Substitutions in a minibinder against a bacterial thiamine-binding protein domain-containing protein

The target was a bacterial thiamine-binding protein domain-containing protein.

Target sequence: MAIMQLNIIPLGTQTPSVGQYVAEVQEVLRREGVPHELTDMGTIIEGEPQALFALAARLHGLPFSGGVQRVVTQLVLDERRDKDVTLGDKTAAVQARLA

Starting binder: GVRIYRDGNEYLAYGEFDDEDDMVAALTAVYEADDDDDYTTLTATWDTTRTDDDDDDGDDDGKKKKKTRYRFTATVRKRRRRRSQ

The predicted pose of the binder on its target:
Amino acid sequence: MAIMQLNIIPLGTQTPSVGQYVAEVQEVLRREGVPHELTDMGTIIEGEPQALFALAARLHGLPFSGGVQRVVTQLVLDERRDKDVTLGDKTAAVQARLA
Amino acid sequence: GVRIYRDGNEYLAYGEFDDEDDMVAALTAVYEADDDDDYTTLTATWDTTRTDDDDDDGDDDGKKKKKTRYRFTATVRKRRRRRSQ
Repeated sequence: MAIMQLNIIPLGTQTPSVGQYVAEVQEVLRREGVPHELTDMGTIIEGEPQALFALAARLHGLPFSGGVQRVVTQLVLDERRDKDVTLGDKTAAVQARLA
Repeated sequence: GVRIYRDGNEYLAYGEFDDEDDMVAALTAVYEADDDDDYTTLTATWDTTRTDDDDDDGDDDGKKKKKTRYRFTATVRKRRRRRSQ
């Protein structure tokens, strides 16, 4: 399991704010049942890394359907270790952060 | 083309790609490049530009034709987070 922070930045639009594209992203994630959280800096998405990479590519392309000419997408994948712990895997992640 | 470069604790892929599948493949390759037992941070910037290009050679009727093209560039980096020096 991994957490991906995804920030999709359509460029060259007449509006500096891109709310419609953010809404399209949220609708895809909701429709597909993907755990996600919208933030001011982008969207946090939870899933398996391979699925997250494929999903990021699909989301990256969405603004082009609306006539956007350039999209810059930034992603950060943060993968938890979950092989060692059957009990308290979320606690292990917190402890690694505190250590 | 795309290659994976290794520099110490860091893996890097950078370049132009033919399509978004190649960008995903590069991201996957960097993600899998080193299977260590510690916390891994992977970052990428994808930059895709759509152009309508009138000058297309190698086409039968390419004189005045708008072809939708995409230019895919990306930088992908993975770094080990907790490794002794």

All structures and binding outcomes here were predicted by computer rather than measured.

1. After tyrosine 31 to tryptophan, threonine 48 to tyrosine and arginine 50 to histidine, predicted binding deteriorated sharply. Each substitution removed a hydrogen bond to the target: Tyr31 had bonded to Glu79, Thr48 to His60, and Arg50 to the backbone of Phe64. The larger rings at 31 and 48 kept the same neighbours, suggesting that packing could not replace the polar contacts, though no single substitution could be blamed. The starting binder remained the parent.

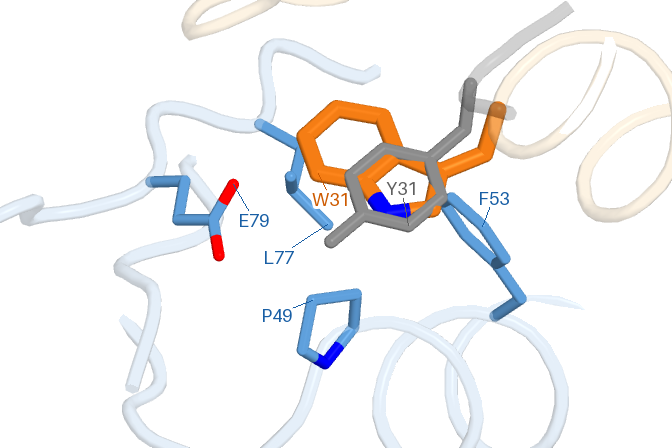
Tyrosine 31 to tryptophan, with the old side chain gray, the new one orange, and target Pro49, Phe53, Leu77 and Glu79 blue. Only one of the repeated predictions is pictured each time, with dashes for its possible hydrogen bonds; some don't hold up in repeat predictions, and the text doesn't count them.

2. Taken together, aspartate 47 to proline and arginine 82 to lysine appeared to disfavor binding in the model, and were dropped. Asp47 had formed a salt bridge with target Arg70 and rested against target Val72, whereas proline only grazed the surface. Binder position 82 made no lasting contact either way, so the likelier cause was the lost charge pair or proline's poor fit in a strand.

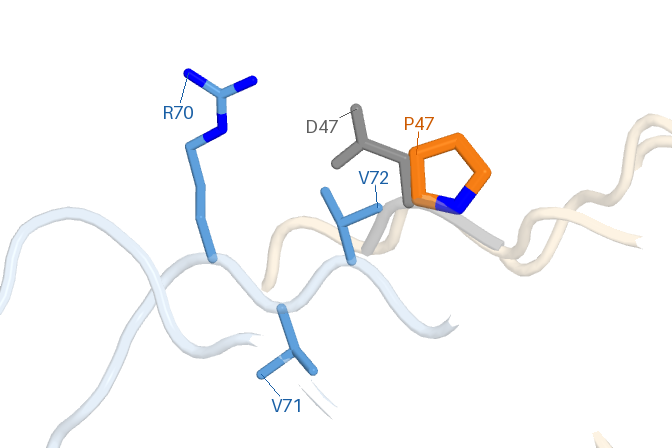
Aspartate 47 to proline, beside target Arg70, Val71 and Val72.

3. The mutant with aspartate 37 to proline and leucine 42 to alanine showed essentially no change in predicted affinity, and the parent stayed. Ala42 gave up leucine's side-chain contacts with target Phe53 and Leu77 but kept the backbone hydrogen bond to Leu77, while Pro37 merely brushed target Arg81. Strand pairing may therefore have mattered more at 42 than hydrophobic bulk.

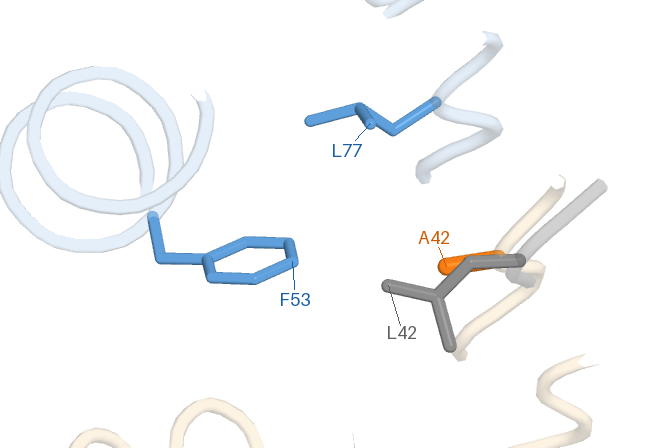
Leucine 42 to alanine, beside target Phe53 and Leu77.

4. After aspartate 37 to alanine, tryptophan 46 to leucine and arginine 50 to isoleucine, predicted binding improved. Leu46 still lay against target His60 but lost tryptophan's contacts with target Ala56, Ala57 and Leu75. Ile50 gave up arginine's hydrogen bond to target Phe64 while staying against that residue, and both positions kept their backbone pairing. Ala37 hardly reached the target, while the binder helix gained contacts from Val24 to target Ala54 and from Thr28 to target Gln50. Perhaps the smaller leucine let the helix settle, or isoleucine better suited the nonpolar phenyl ring. This mutant became the parent.

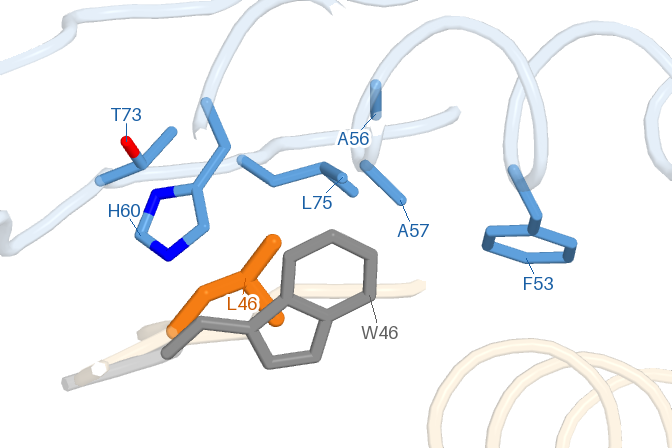
Tryptophan 46 to leucine, among target Phe53, Ala56, Ala57, His60, Thr73 and Leu75.

5. As a pair, alanine 37 to methionine and tyrosine 39 to phenylalanine appeared neutral for modelled binding, and were not kept. Methionine only skimmed target Arg81, as alanine had. Phenylalanine lay against target Arg80 just like tyrosine, whose hydroxyl had no hydrogen-bond partner on the target in this parent and was presumably dispensable.

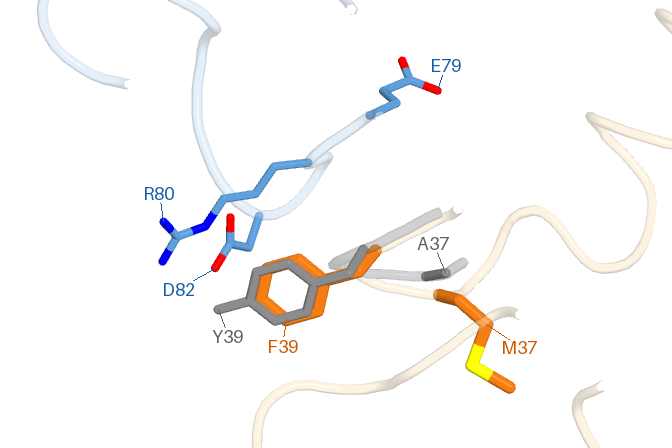
Tyrosine 39 to phenylalanine and alanine 37 to methionine, near target Glu79, Arg80 and Asp82.

6. The mutant with alanine 33 to leucine and tyrosine 39 to histidine showed a gain in predicted affinity. His39 kept the contact with target Arg80 and added a hydrogen bond to target Asp78, a natural partner for an imidazole donor. That was the more visible explanation, since binder position 33 stayed off the interface, but an indirect effect of the leucine could not be excluded. Both substitutions passed into the new parent.

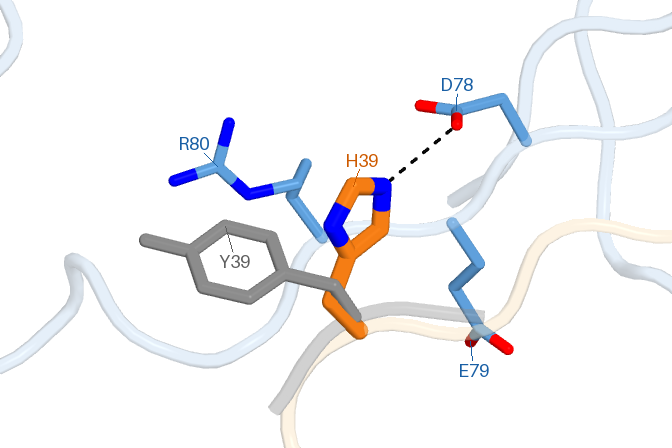
Tyrosine 39 to histidine, beside target Asp78, Glu79 and Arg80.

7. After threonine 41 to valine, leucine 42 to alanine and threonine 49 to serine, predicted binding remained comparable, so the parent stood. Val41 could not make threonine's hydrogen bond to target Asp78, and Ala42 no longer reached target Phe53. Meanwhile Ser49 settled against target Arg70, binder Ala44 and Leu46 met target Leu75, and binder Arg81 formed a salt bridge with target Asp82. These gains and losses may have cancelled.

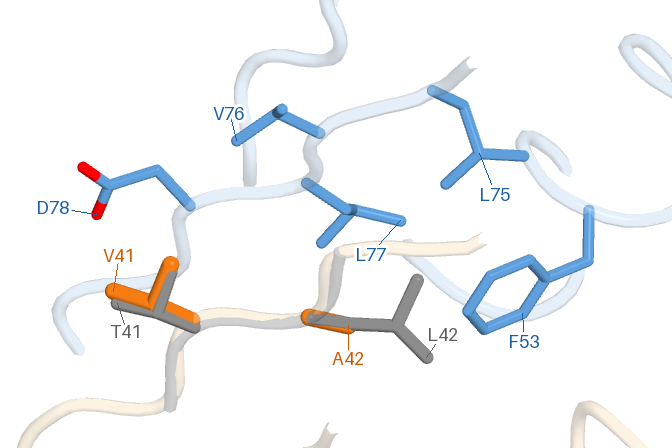
Leucine 42 to alanine and threonine 41 to valine, with target Phe53 and Leu75 through Asp78.

8. In combination, leucine 27 to isoleucine, tyrosine 31 to leucine and leucine 42 to lysine appeared to disfavor modelled binding strongly, and were discarded. Target Phe53 lost its contacts with binder positions 24, 27 and 42. Leu31 still touched it, but lacked tyrosine's reach to target Pro49 and Leu77 and its hydrogen bond to target Glu79. Lys42 did form a salt bridge with that glutamate, which apparently could not make up for the disrupted hydrophobic cluster.

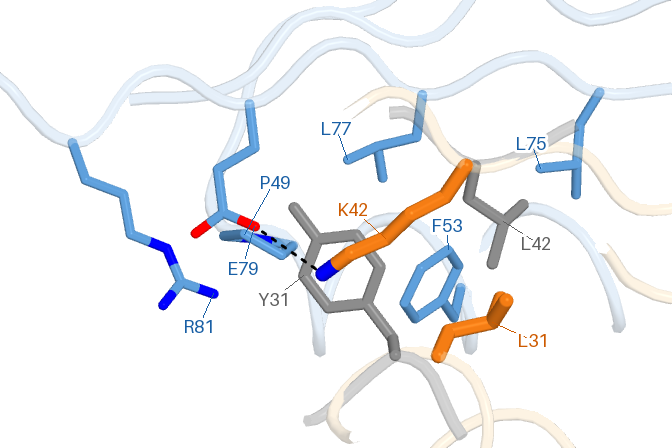
Leucine 42 to lysine and tyrosine 31 to leucine, near target Pro49, Phe53, Leu77 and Glu79.

9. The mutant with aspartate 56 to alanine and arginine 83 to histidine showed no real change in computed affinity, and was set aside. Both positions lay in binder loops, with no persistent target contact before or after, which probably explained why their charges mattered so little.

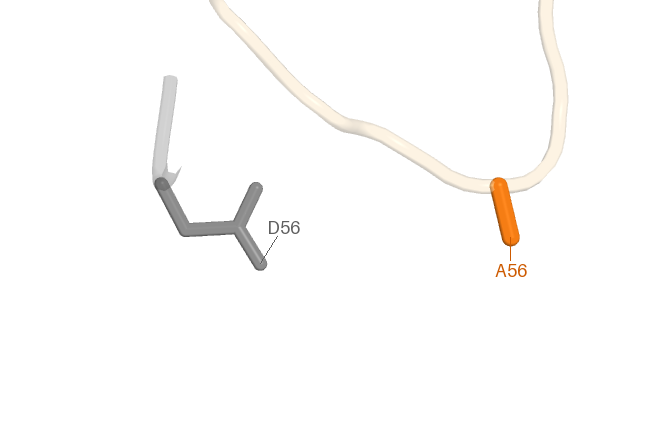
Aspartate 56 to alanine, with the old binder laid onto the new pose and no target residue near enough to draw.

10. After threonine 41 to valine, alanine 44 to valine and arginine 79 to tyrosine, predicted binding stayed about level, and the parent was retained. Val44 added a hydrophobic contact with target Leu75, and replacing binder Arg79 removed a positive charge from beside target Arg80. Position 41 again lost its bond to target Asp78. Either these effects offset one another or each was small.

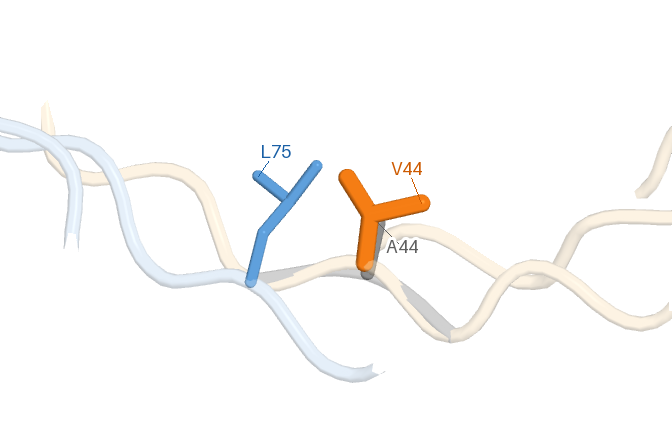
Alanine 44 to valine beside target Leu75, with the old binder laid onto the new pose.

11. Taken together, arginine 3 to aspartate and leucine 42 to alanine appeared binding-neutral in the prediction, and neither was carried forward. The charge reversal lay away from the interface. Ala42 lost touch with target Phe53 but held its backbone pairing, and new contacts from binder Ala44 to target Leu75 and binder Arg81 to target Asp82 may have compensated.

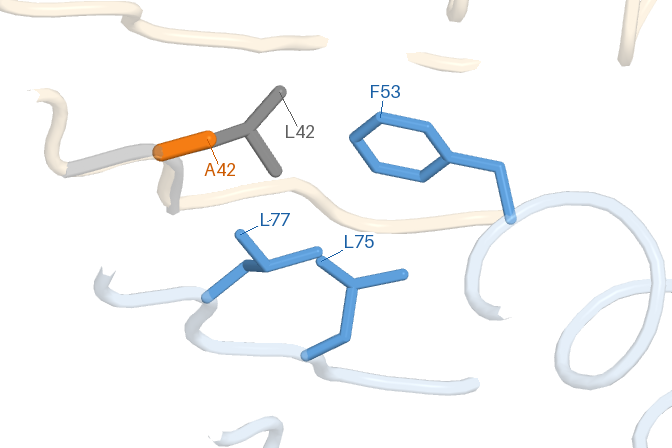
Leucine 42 to alanine, with target Phe53, Leu75 and Leu77.

12. The mutant with leucine 42 to alanine and alanine 44 to valine had much the same predicted affinity as the parent, and did not replace it. Bulk moved along the binder strand, trading contact with target Phe53 for contact with target Leu75. The backbone hydrogen bonds survived at both positions, consistent with a pairing that tolerated different aliphatic side chains.

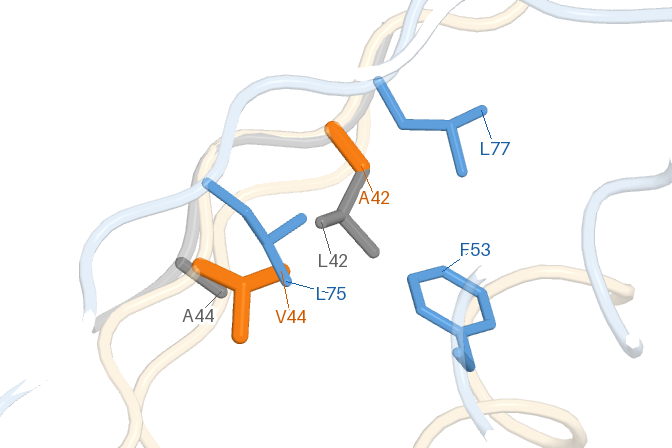
Leucine 42 to alanine and alanine 44 to valine, facing target Phe53, Leu75 and Leu77.

13. After leucine 12 to threonine, threonine 41 to valine and threonine 45 to isoleucine, computed binding remained comparable, leaving the parent in place. Binder position 12 was off the interface, and position 45 only skirted target Val72 and Thr73 with either side chain. Thr41's hydrogen bond to target Asp78 disappeared with nothing gained in exchange, which suggested that it contributed little.

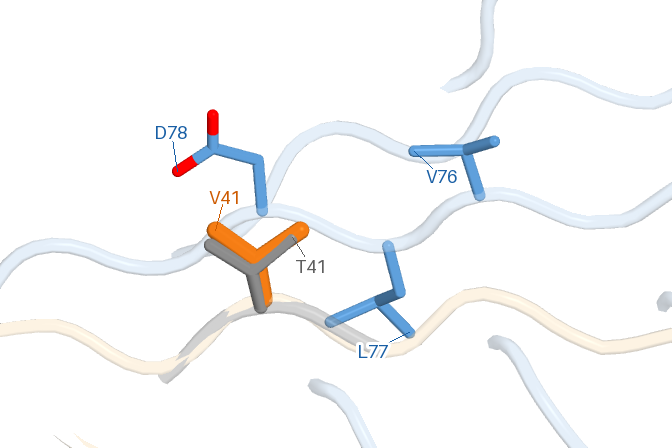
Threonine 41 to valine, beside target Val76, Leu77 and Asp78.

14. As a set, glutamate 20 to tyrosine, isoleucine 50 to phenylalanine and arginine 81 to glutamine appeared to disfavor predicted binding, and were dropped. Tyr20 still met target Ala57, and Phe50 still met target Phe64, while Gln81 lost arginine's contact with target Asp82. Removing a positive charge near that aspartate may have hurt, or the new rings may have fitted less well. The contacts did not settle which.

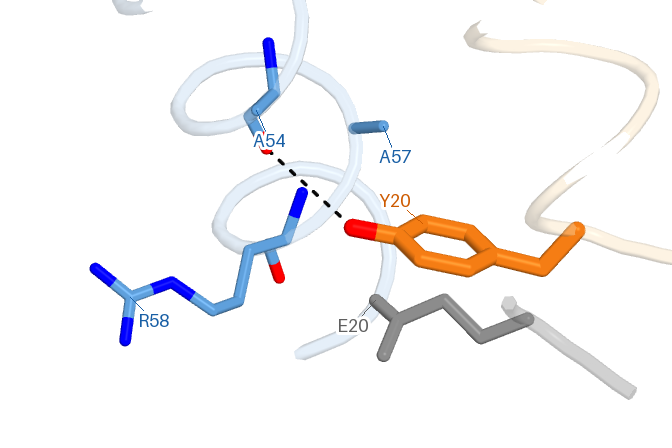
Glutamate 20 to tyrosine, near target Ala54, Ala57 and Arg58.

15. The mutant with glutamate 10 to isoleucine and alanine 44 to valine showed no appreciable change in modelled affinity, and was not kept. Binder position 10 stayed clear of the target, Val44 reached target Leu75, and Leu42 gained contact with target Leu77. Extra hydrophobic packing along this stretch seemed to bring little.

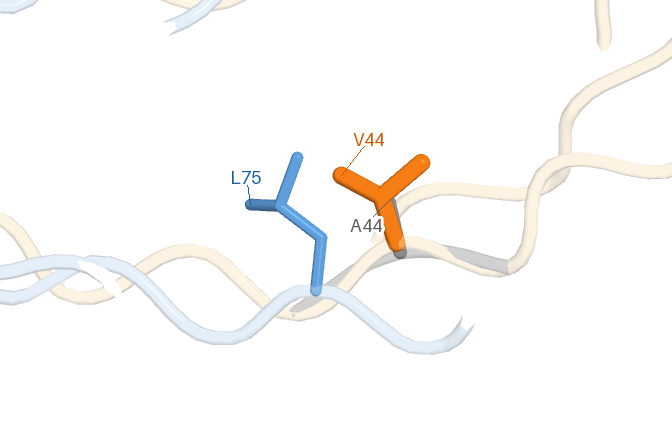
Alanine 44 to valine, beside target Leu75.

16. After leucine 42 to alanine and threonine 49 to serine, predicted binding remained similar, and the parent was unchanged. Ala42 gave up target Phe53 but stayed paired with target Leu77, while Ser49 leaned on target Arg70 and Ala44 on target Leu75. The binder strand again seemed able to redistribute its packing at little cost.

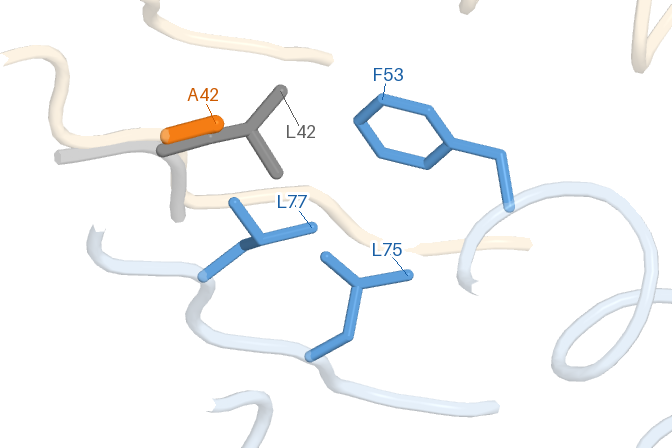
Leucine 42 to alanine, near target Phe53, Leu75 and Leu77.

The best design overall was mutant 6, which had a confidently modelled interface and better predicted binding than the start. It carried alanine 33 to leucine, aspartate 37 to alanine, tyrosine 39 to histidine, tryptophan 46 to leucine and arginine 50 to isoleucine.

Final binder: GVRIYRDGNEYLAYGEFDDEDDMVAALTAVYELDDDADHTTLTATLDTTITDDDDDDGDDDGKKKKKTRYRFTATVRKRRRRRSQ

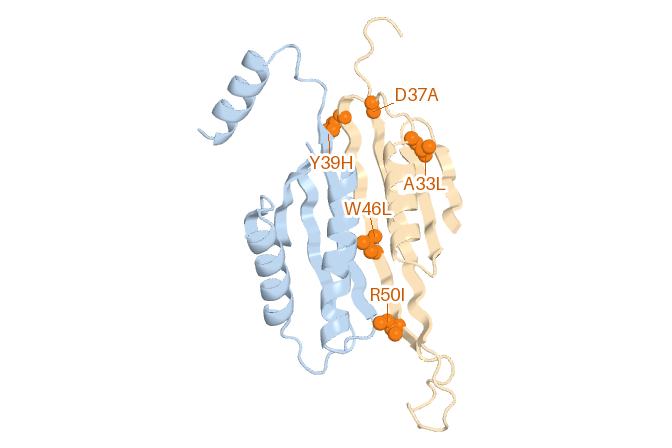
The whole final complex, with the target pale blue, the binder pale orange and the side chains that differ from the start as orange spheres.

The predictions favored a binder strand, residues 38 to 50, paired backbone to backbone with the target from Arg81 to Gln69, and a helix covering target Phe53 with Val24, Leu27 and Tyr31. The preferred polar side chains were tyrosine at 31 for target Glu79, histidine at 39 for target Asp78, aspartate at 47 for target Arg70 and threonine at 48 for target His60. Aliphatic residues suited 46 and 50, against target His60 and Phe64. Binder positions 41, 42, 44 and 49 tolerated small uncharged replacements without benefit.

Because substitutions always came in groups, each of these preferences remained an inference. With that caution, the predictions argued against replacing binder Tyr31, loosening the cluster around target Phe53 or putting lysine beside it, placing proline at 47, introducing aromatic rings at 48 or 50, and removing binder Arg81 from beside target Asp82.